# A nanobody against YukD, mutation by mutation

Let's begin on the surface that our nanobody covers. The target is YukD from Pseudobutyrivibrio, a protein of the WXG100 secretion system, and the patch has a helix running beside the edge of a β-sheet. The helix offers hydrophobic side chains and glycines, the strand offers exposed backbone, and acidic residues dot the rim.

Here is the target: MNEKVVMIFHLGEKSVDIEAPLDITANEFVLGINTGFNLGLDLNNPDENFLRAENPVALVKGEKTLAELGLRNGTSIFAPQR

And here is the starting nanobody: DVQLVESGGGLVNPGGSLRLSCAASGRTFGILAMGWFRQAPGKEREFVVAIQPGGKIIDAVSLEGRFTISRDNAKNTVYLQINSLRPEDTAVYYCASIVRLSRSERIPFAFSFYWGQGTLVTVSS

Computed backbone of the complex, before any changes:
Amino acid sequence: MNEKVVMIFHLGEKSVDIEAPLDITANEFVLGINTGFNLGLDLNNPDENFLRAENPVALVKGEKTLAELGLRNGTSIFAPQR
Amino acid sequence: DVQLVESGGGLVNPGGSLRLSCAASGRTFGILAMGWFRQAPGKEREFVVAIQPGGKIIDAVSLEGRFTISRDNAKNTVYLQINSLRPEDTAVYYCASIVRLSRSERIPFAFSFYWGQGTLVTVSS
Repeated sequence: MNEKVVMIFHLGEKSVDIEAPLDITANEFVLGINTGFNLGLDLNNPDENFLRAENPVALVKGEKTLAELGLRNGTSIFAPQR
Repeated sequence: DVQLVESGGGLVNPGGSLRLSCAASGRTFGILAMGWFRQAPGKEREFVVAIQPGGKIIDAVSLEGRFTISRDNAKNTVYLQINSLRPEDTAVYYCASIVRLSRSERIPFAFSFYWGQGTLVTVSS
């Protein structure tokens, strides 16, 4: 079944609770966050085509699913630093 | 939930054109983006293009202007115009939608991806 988790997306000093399914790939999640928050990331640029996670510490990039990356309730998500 | 129905795939000659359609139906709190992925035989699925409700286009692959997306918001339908087709464009093309799942202040951003069954585009060599 399509397990969903609640994570924390950090926007500078503020944060927003987000919910996403664990069975999408990291690339799909990055597209969803980039689109949903209108971040303007260039997903063809390897310096911008990812997110960072804590709890666990992980690079959110590529074709692994969020479940395979170990993302879970309470995971923090950060945009790339510019 | 959301259902996506692709159409328009088929066999085309190199240099030809094809227009794919994807209609979204079902209950949603809103569609954040619709777009296209493709998967060639023996390769990983790759992002092609998406369009936001306001018309902003997100490209994940440089395709030399040969792929044009448009959207009819009234019908929740997107179109993919593929021009100057090449044999390497042979793939199953999947429609995808990023769908808002909630309007709650507690969970202000909830989304999921929905996929169509795919439509095959074959470019003859």

We number sequentially along each chain, without an antibody numbering scheme. Every structure and outcome here is a model's prediction, and none comes from an experiment.

At the outset, the binder's CDR3 lies across strand and helix, while its CDR2 and framework meet the helix from the side. Each round mutates the best design so far, which we call the reference. All mutations are in the binder.

## Round 1: Ile58→Tyr + Ile107→Leu

Ile58→Tyr + Ile107→Leu, against YukD: predicted to be highly unfavorable. In the reference, Ile58 in CDR2 rests on the target's Thr35, and Ile107 in CDR3 on its Val6 and Glu19. The variant has no reliable placement, so we have no new contacts to read. The bulkier ring or the shifted branch might spoil the fit, but we can't separate them.

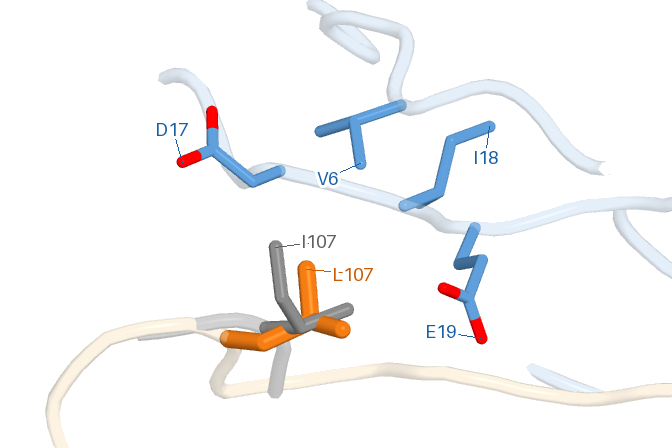
Ile107→Leu beside the target's Val6, Asp17, Ile18 and Glu19, with the old side chain gray, the new one orange and target residues blue. These views use one predicted model apiece and draw its polar contacts as dashes; the discussion ignores those that don't recur across predictions.

## Round 2: Phe109→Leu + Phe111→Asn

In the model, it seems that the Phe109→Leu + Phe111→Asn variant binds far less strongly than the reference. Both CDR3 residues hydrogen-bond, backbone to backbone, with the target's Glu19. The ring at 109 meets the target's Ile18, Ile33, Gly36 and Phe37, and the ring at 111 its Ala20, Ile24, Phe29 and Gly32. Without them no convincing complex forms, plausibly because a smaller aliphatic group and a polar amide cover this greasy surface poorly.

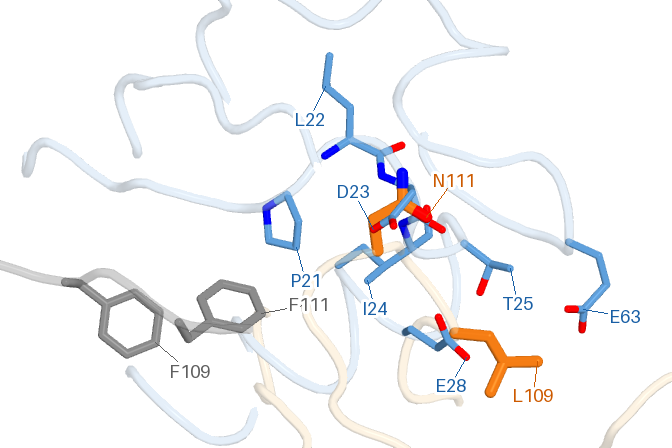
Phe109→Leu + Phe111→Asn, laid onto the earlier pose, with target residues including Pro21, Ile24 and Glu28.

## Round 3: Gly54→Ser + Arg106→Ser

Predicted binding with Gly54→Ser + Arg106→Ser worsens. Position 54, in CDR2, makes no lasting contact either way. In CDR3, Arg106 has none either, and its replacement only grazes the target's Asp17. The contacts don't explain the loss, though removing a positive charge facing an acidic target, or a flexible glycine, could matter.

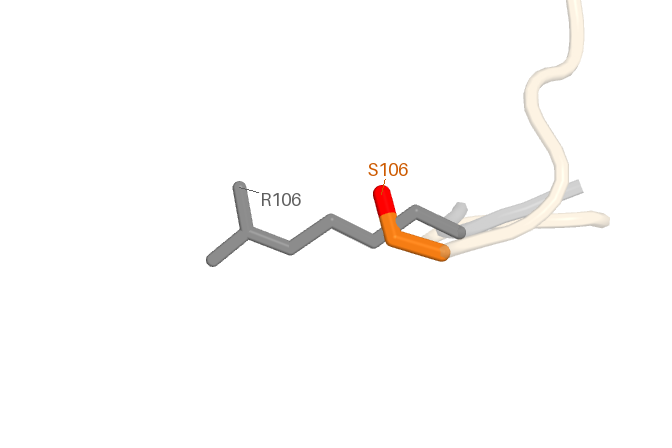
Arg106→Ser, with no target residue close enough to be drawn.

## Round 4: Gly30→Ser

Gly30→Ser versus the reference: much weaker, by prediction. This CDR1 glycine has no steady partner on the target, yet with serine the model can't settle on a binding mode. Contacts give us no answer. Glycine allows backbone angles that other residues resist, so the loop's shape may depend on it.

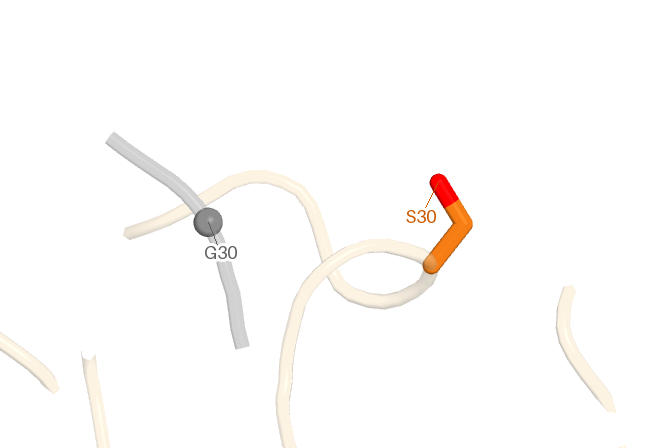
Gly30→Ser, laid onto the earlier pose, with no target residue near enough to show.

## Round 5: Phe109→Leu + Ala110→Tyr

For Phe109→Leu + Ala110→Tyr, the computed verdict is strongly unfavorable. We again remove the ring beside the target's Gly36 and Phe37, and we enlarge a CDR3 alanine that just brushes its Glu19. No dependable complex emerges. Leucine at 109 is common to this round and round 2, which makes it a suspect, although neither round tests it alone.

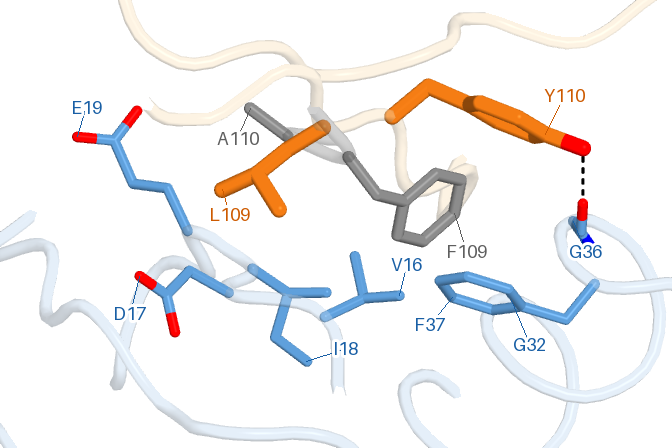
Phe109→Leu + Ala110→Tyr among target residues including Ile18, Glu19, Gly36 and Phe37.

## Round 6: Phe109→Trp

The Phe109→Trp variant appears, in the prediction, to bind far less strongly than the reference. Tryptophan is still aromatic, but the model no longer places the nanobody with any certainty. Taken with the leucine variants, this suggests that the space between the target's Ile18, Ile33, Gly36 and Phe37 is matched to a phenyl ring.

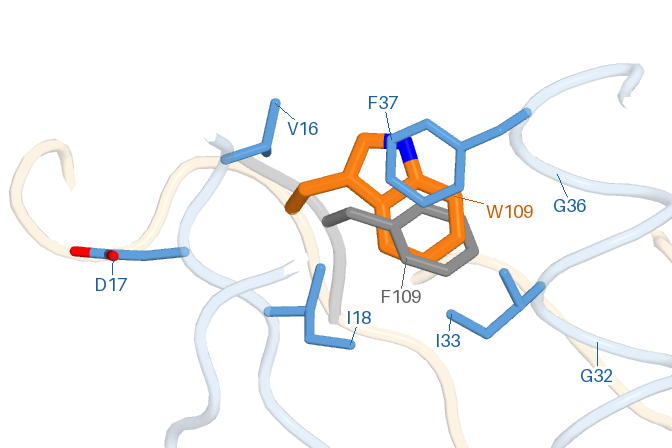
Phe109→Trp with target residues including Ile18, Ile33, Gly36 and Phe37.

## Round 7: Phe113→Leu

With Phe113→Leu, modelled binding worsens sharply. Phe113, further along CDR3, lies against the target's Ile24, Glu28 and Leu31, and the leucine variant finds no clear way to sit on the target. Leucine is hydrophobic too, so what it lacks is probably the ring's reach or flat face.

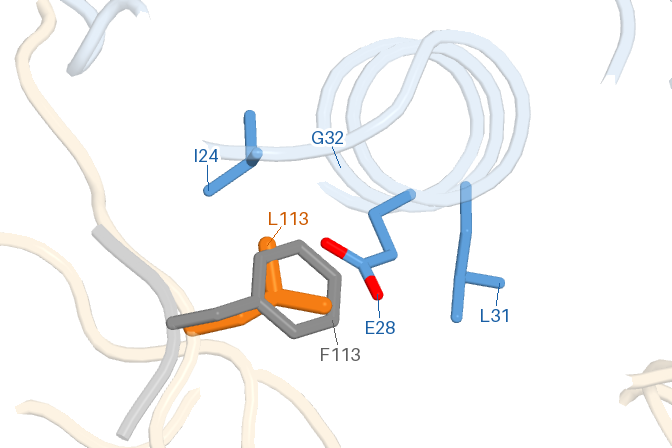
Phe113→Leu near the target's Ile24, Glu28, Leu31 and Gly32.

## Round 8: Phe111→Tyr

Set Phe111→Tyr against the reference, and the prediction is much weaker binding. We add just a hydroxyl, and the binding mode becomes uncertain. Look at the target residues around the original ring: Ala20, Ile24, Phe29 and Gly32. A hydroxyl buried there would likely give up its water without finding a good partner.

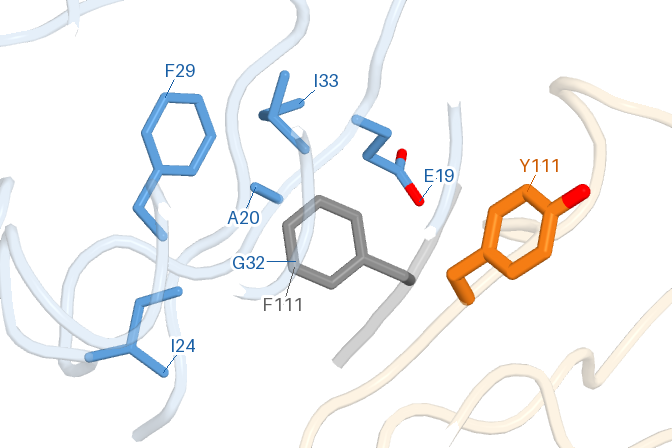
Phe111→Tyr, laid onto the earlier pose, with target residues including Ala20, Ile24, Phe29 and Ile33.

## Round 9: Ser112→Lys

Ser112→Lys, against YukD: unfavorable in the model. Neither side chain at this CDR3 position holds a contact with the target, so the contacts leave the result unexplained. Notice, though, that adding a positive charge doesn't automatically help against an acidic surface.

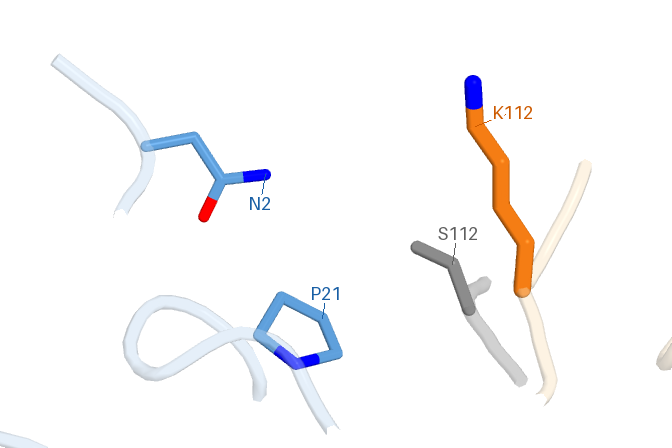
Ser112→Lys with the target's Asn2 and Pro21.

## Round 10: Phe113→Ile

It seems from the prediction that the Phe113→Ile variant binds less strongly than the reference. Isoleucine still touches the target's Glu28 but lets go of its Ile24 and Leu31. In CDR2, Gln52 loses its hydrogen bond to the target's Thr35, and Ile58 its contact there. New framework contacts at the rim apparently don't compensate. As with leucine, an aliphatic group seems a poor substitute for this ring.

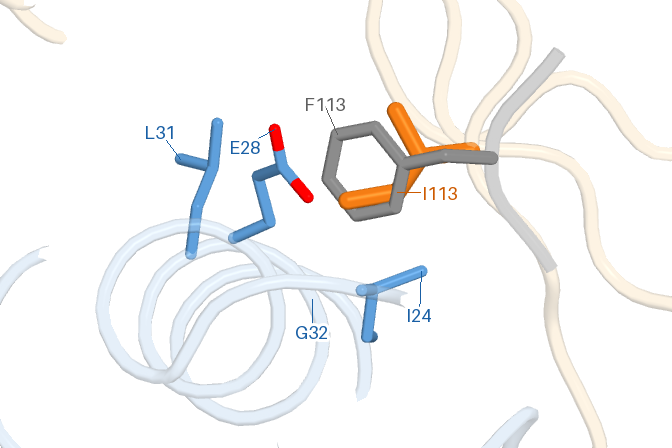
Phe113→Ile beside the target's Ile24, Glu28, Leu31 and Gly32.

## Round 11: Phe113→Tyr

Computed binding with Phe113→Tyr improves. Tyrosine keeps the contacts with the target's Ile24 and Glu28 and adds a hydrogen bond to the backbone of that glutamate. The ring's contact with Leu31 goes, as does the hydrogen bond from the binder's Gln52 to the target's Thr35. Unlike position 111, this site seems to offer a hydroxyl a partner. Tyr113 is carried forward in our new reference.

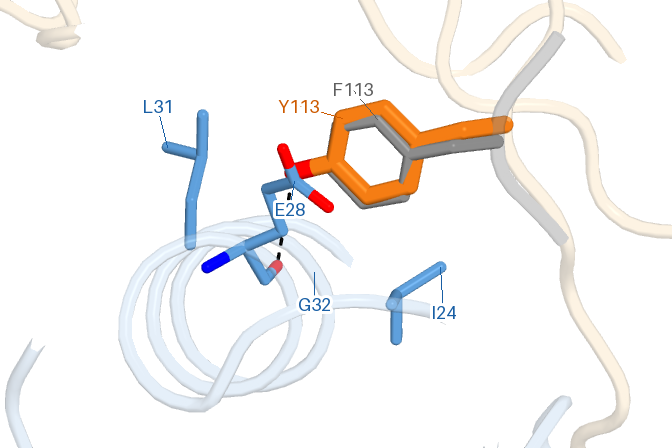
Phe113→Tyr with the target's Ile24, Glu28, Leu31 and Gly32.

## Round 12: Leu32→Ile

Leu32→Ile versus the reference: stronger, as modelled. In CDR1, leucine only skims the target's Thr35 and Gly36, whereas isoleucine settles against Thr35. The binder's Ile58 also picks up the target's Leu31. Branching closer to the backbone may put the bulk just where the helix passes. We keep Ile32 alongside Tyr113.

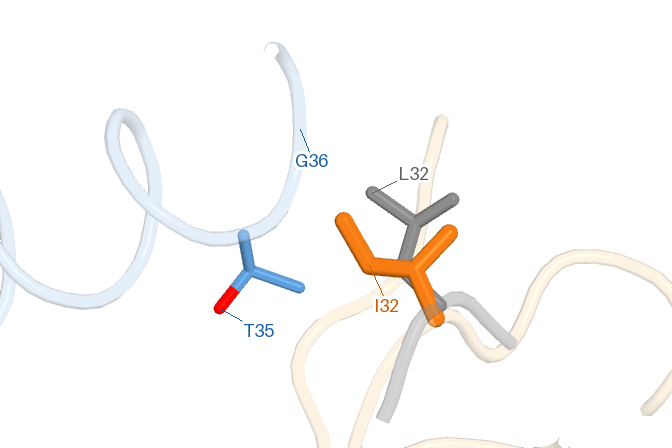
Leu32→Ile next to the target's Thr35 and Gly36.

## Round 13: Phe111→Arg

Phe111→Arg is predicted to be very unfavorable for binding YukD. In this reference, the ring reaches the target's Ile33 as well as Ala20, Ile24, Phe29 and Gly32. With arginine, the model finds no trustworthy arrangement, presumably because burying a charge among nonpolar residues is costly.

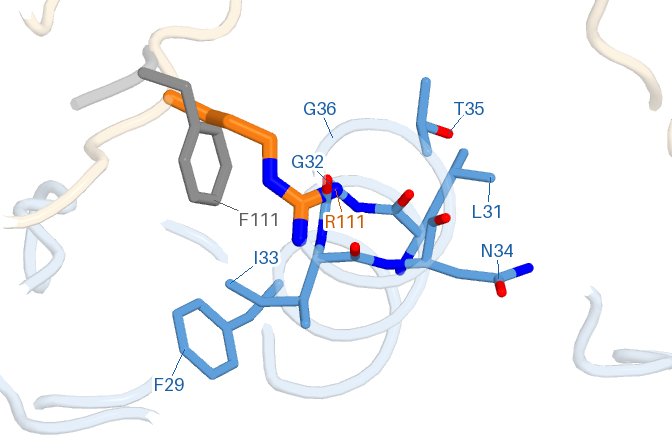
Phe111→Arg, laid onto the earlier pose, with target residues including Phe29, Gly32 and Ile33.

## Round 14: Pro108→Gln + Ser112→Thr

The Pro108→Gln + Ser112→Thr variant seems, in the model, to bind more strongly than the reference. Pro108, in CDR3, leans on the target's Val16 and Asp17. Glutamine keeps Val16 and forms a backbone-to-backbone hydrogen bond with Asp17. Proline has no backbone NH to donate, so replacing it may extend the pairing along the strand.

Meanwhile Thr112, a methyl group larger than serine, turns a faint touch on the target's Pro21 into real packing. The binder's Ile107 gains the target's Asp17, while its Phe109 loses Ile18. We can't divide the credit, and both mutations join the reference.

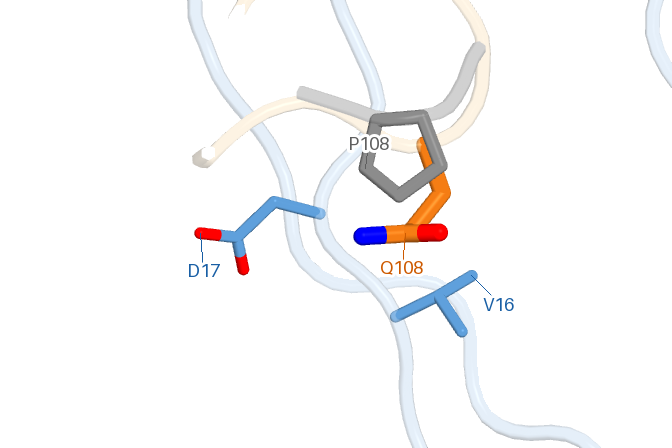
Pro108→Gln beside the target's Val16 and Asp17.

## Round 15: Ala110→Val + Phe111→Tyr

Predicted binding with Ala110→Val + Phe111→Tyr falls steeply. Ala110 lightly touches the target's Glu19, Phe111 fills its nonpolar hollow, and the variant has no well-defined position. Tyrosine alone did the same on the starting design, so it may be sufficient here, and we learn little about valine.

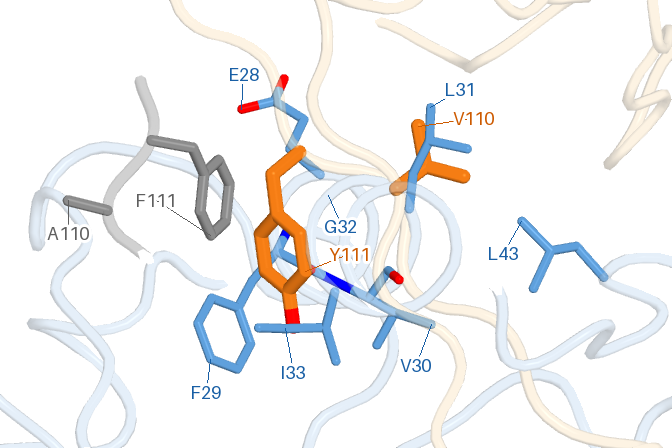
Ala110→Val + Phe111→Tyr, laid onto the earlier pose, with target residues including Phe29, Gly32 and Ile33.

## Round 16: Gln52→Lys + Ser102→Gly

Gln52→Lys + Ser102→Gly versus the reference: about equivalent, by computation. Like glutamine, lysine rests on the target's Thr35, and it adds hydrogen bonds to that residue's backbone and to the target's Asn38. Position 102, in CDR3, stays out of contact. Exposed hydrogen bonds compete with water and may be worth little, or the two mutations may cancel. The reference stays.

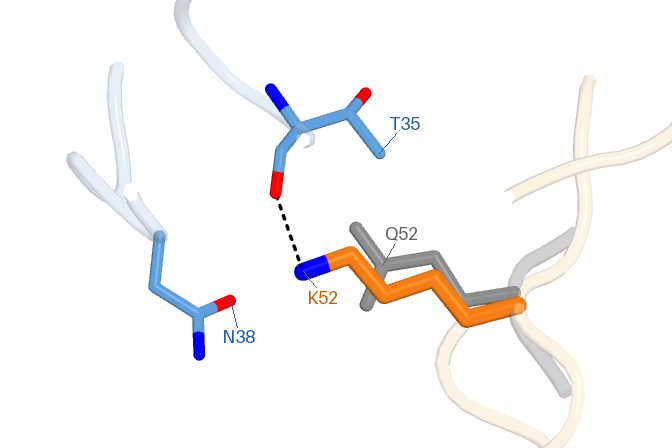
Gln52→Lys with the target's Thr35 and Asn38.

## Round 17: Phe111→Trp

Phe111→Trp, against YukD: predicted unfavorable. Tryptophan preserves the backbone bond to the target's Glu19 and most of the hollow's contacts, but loses Ile24. The binder's Ile98 also shifts from the target's Gly32 to Thr35, and its Phe109 loses Ile33. The larger ring probably nudges its neighbors aside. It still fares better than tyrosine or arginine, which hints that an exposed polar tip costs more here than bulk.

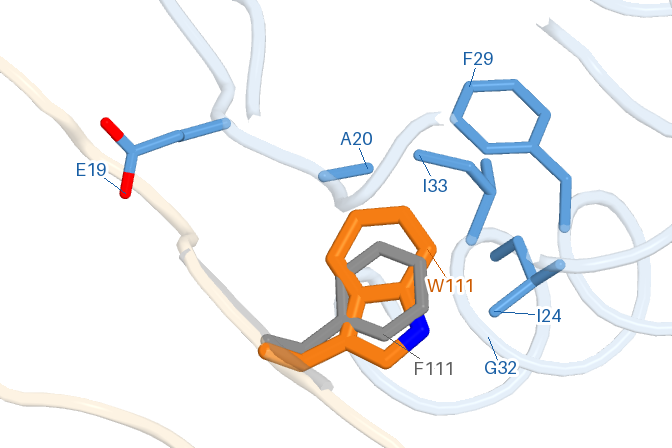
Phe111→Trp among the target's Glu19, Ala20, Ile24, Phe29, Gly32 and Ile33.

## Round 18: Ile58→His + Asp59→Ser

It seems that the Ile58→His + Asp59→Ser variant, as modelled, binds about as strongly as the reference. In CDR2, histidine lies against the target's Leu31 as isoleucine does. Position 59 hydrogen-bonds to the target's Asn44 through its own backbone, which either residue can supply. That may be why little changes, and we keep the reference.

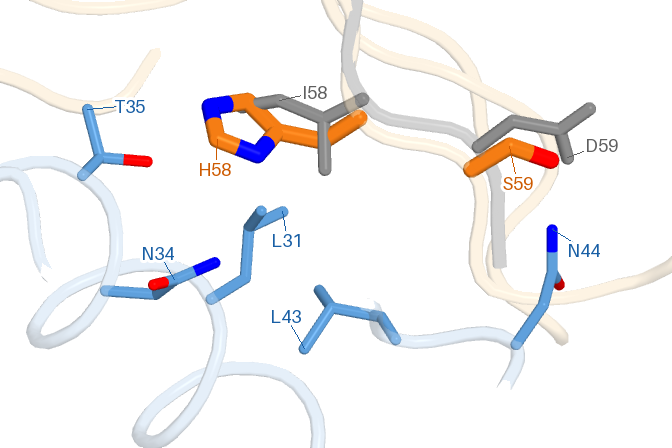
Ile58→His + Asp59→Ser near target residues including Leu31, Thr35 and Asn44.

## What this target wants

The best design comes from round 14 and carries Leu32→Ile + Pro108→Gln + Ser112→Thr + Phe113→Tyr. It is predicted to bind far better than the starting nanobody, with a confidently modelled interface.

Here is its sequence: DVQLVESGGGLVNPGGSLRLSCAASGRTFGIIAMGWFRQAPGKEREFVVAIQPGGKIIDAVSLEGRFTISRDNAKNTVYLQINSLRPEDTAVYYCASIVRLSRSERIQFAFTYYWGQGTLVTVSS

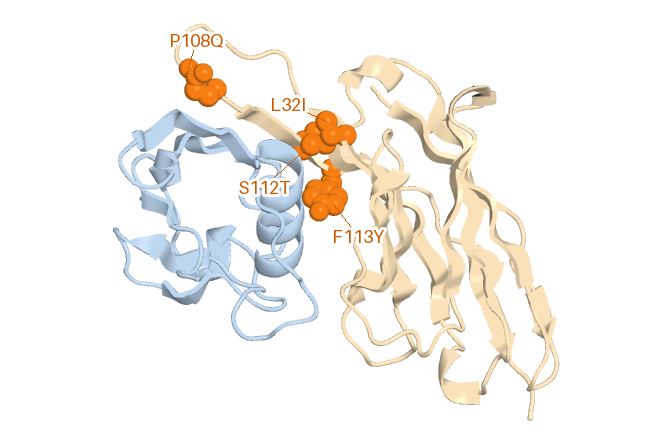
The whole final complex, with the target pale blue, the binder pale orange and the side chains that differ from the start as orange spheres.

So what do the predictions favor? Above all, they favor phenylalanine at the binder's positions 109 and 111, with the rings against the target's helix and the backbone paired with its Glu19. At 113 they favor an aromatic ring, best of all a tyrosine that bonds to the target's Glu28 backbone. They also favor compact, β-branched isoleucine at 32 against the target's Thr35 and, as a pair, Gln108 bonding to its Asp17 and Thr112 covering its Pro21.

Around that core, the binder's Phe47 and Ile98 cover the target's Leu31, and its Arg45 forms a salt bridge with Glu28, though none of these is tested by mutation. Binder positions 52, 58 and 59 accept some substitutions without gain.

The predictions argue against resizing the ring at 109, putting polarity, charge or extra bulk at 111, and going aliphatic at 113. They also warn against serine at 30 and lysine at 112, so a binder position can matter even when it makes no steady contact with the target.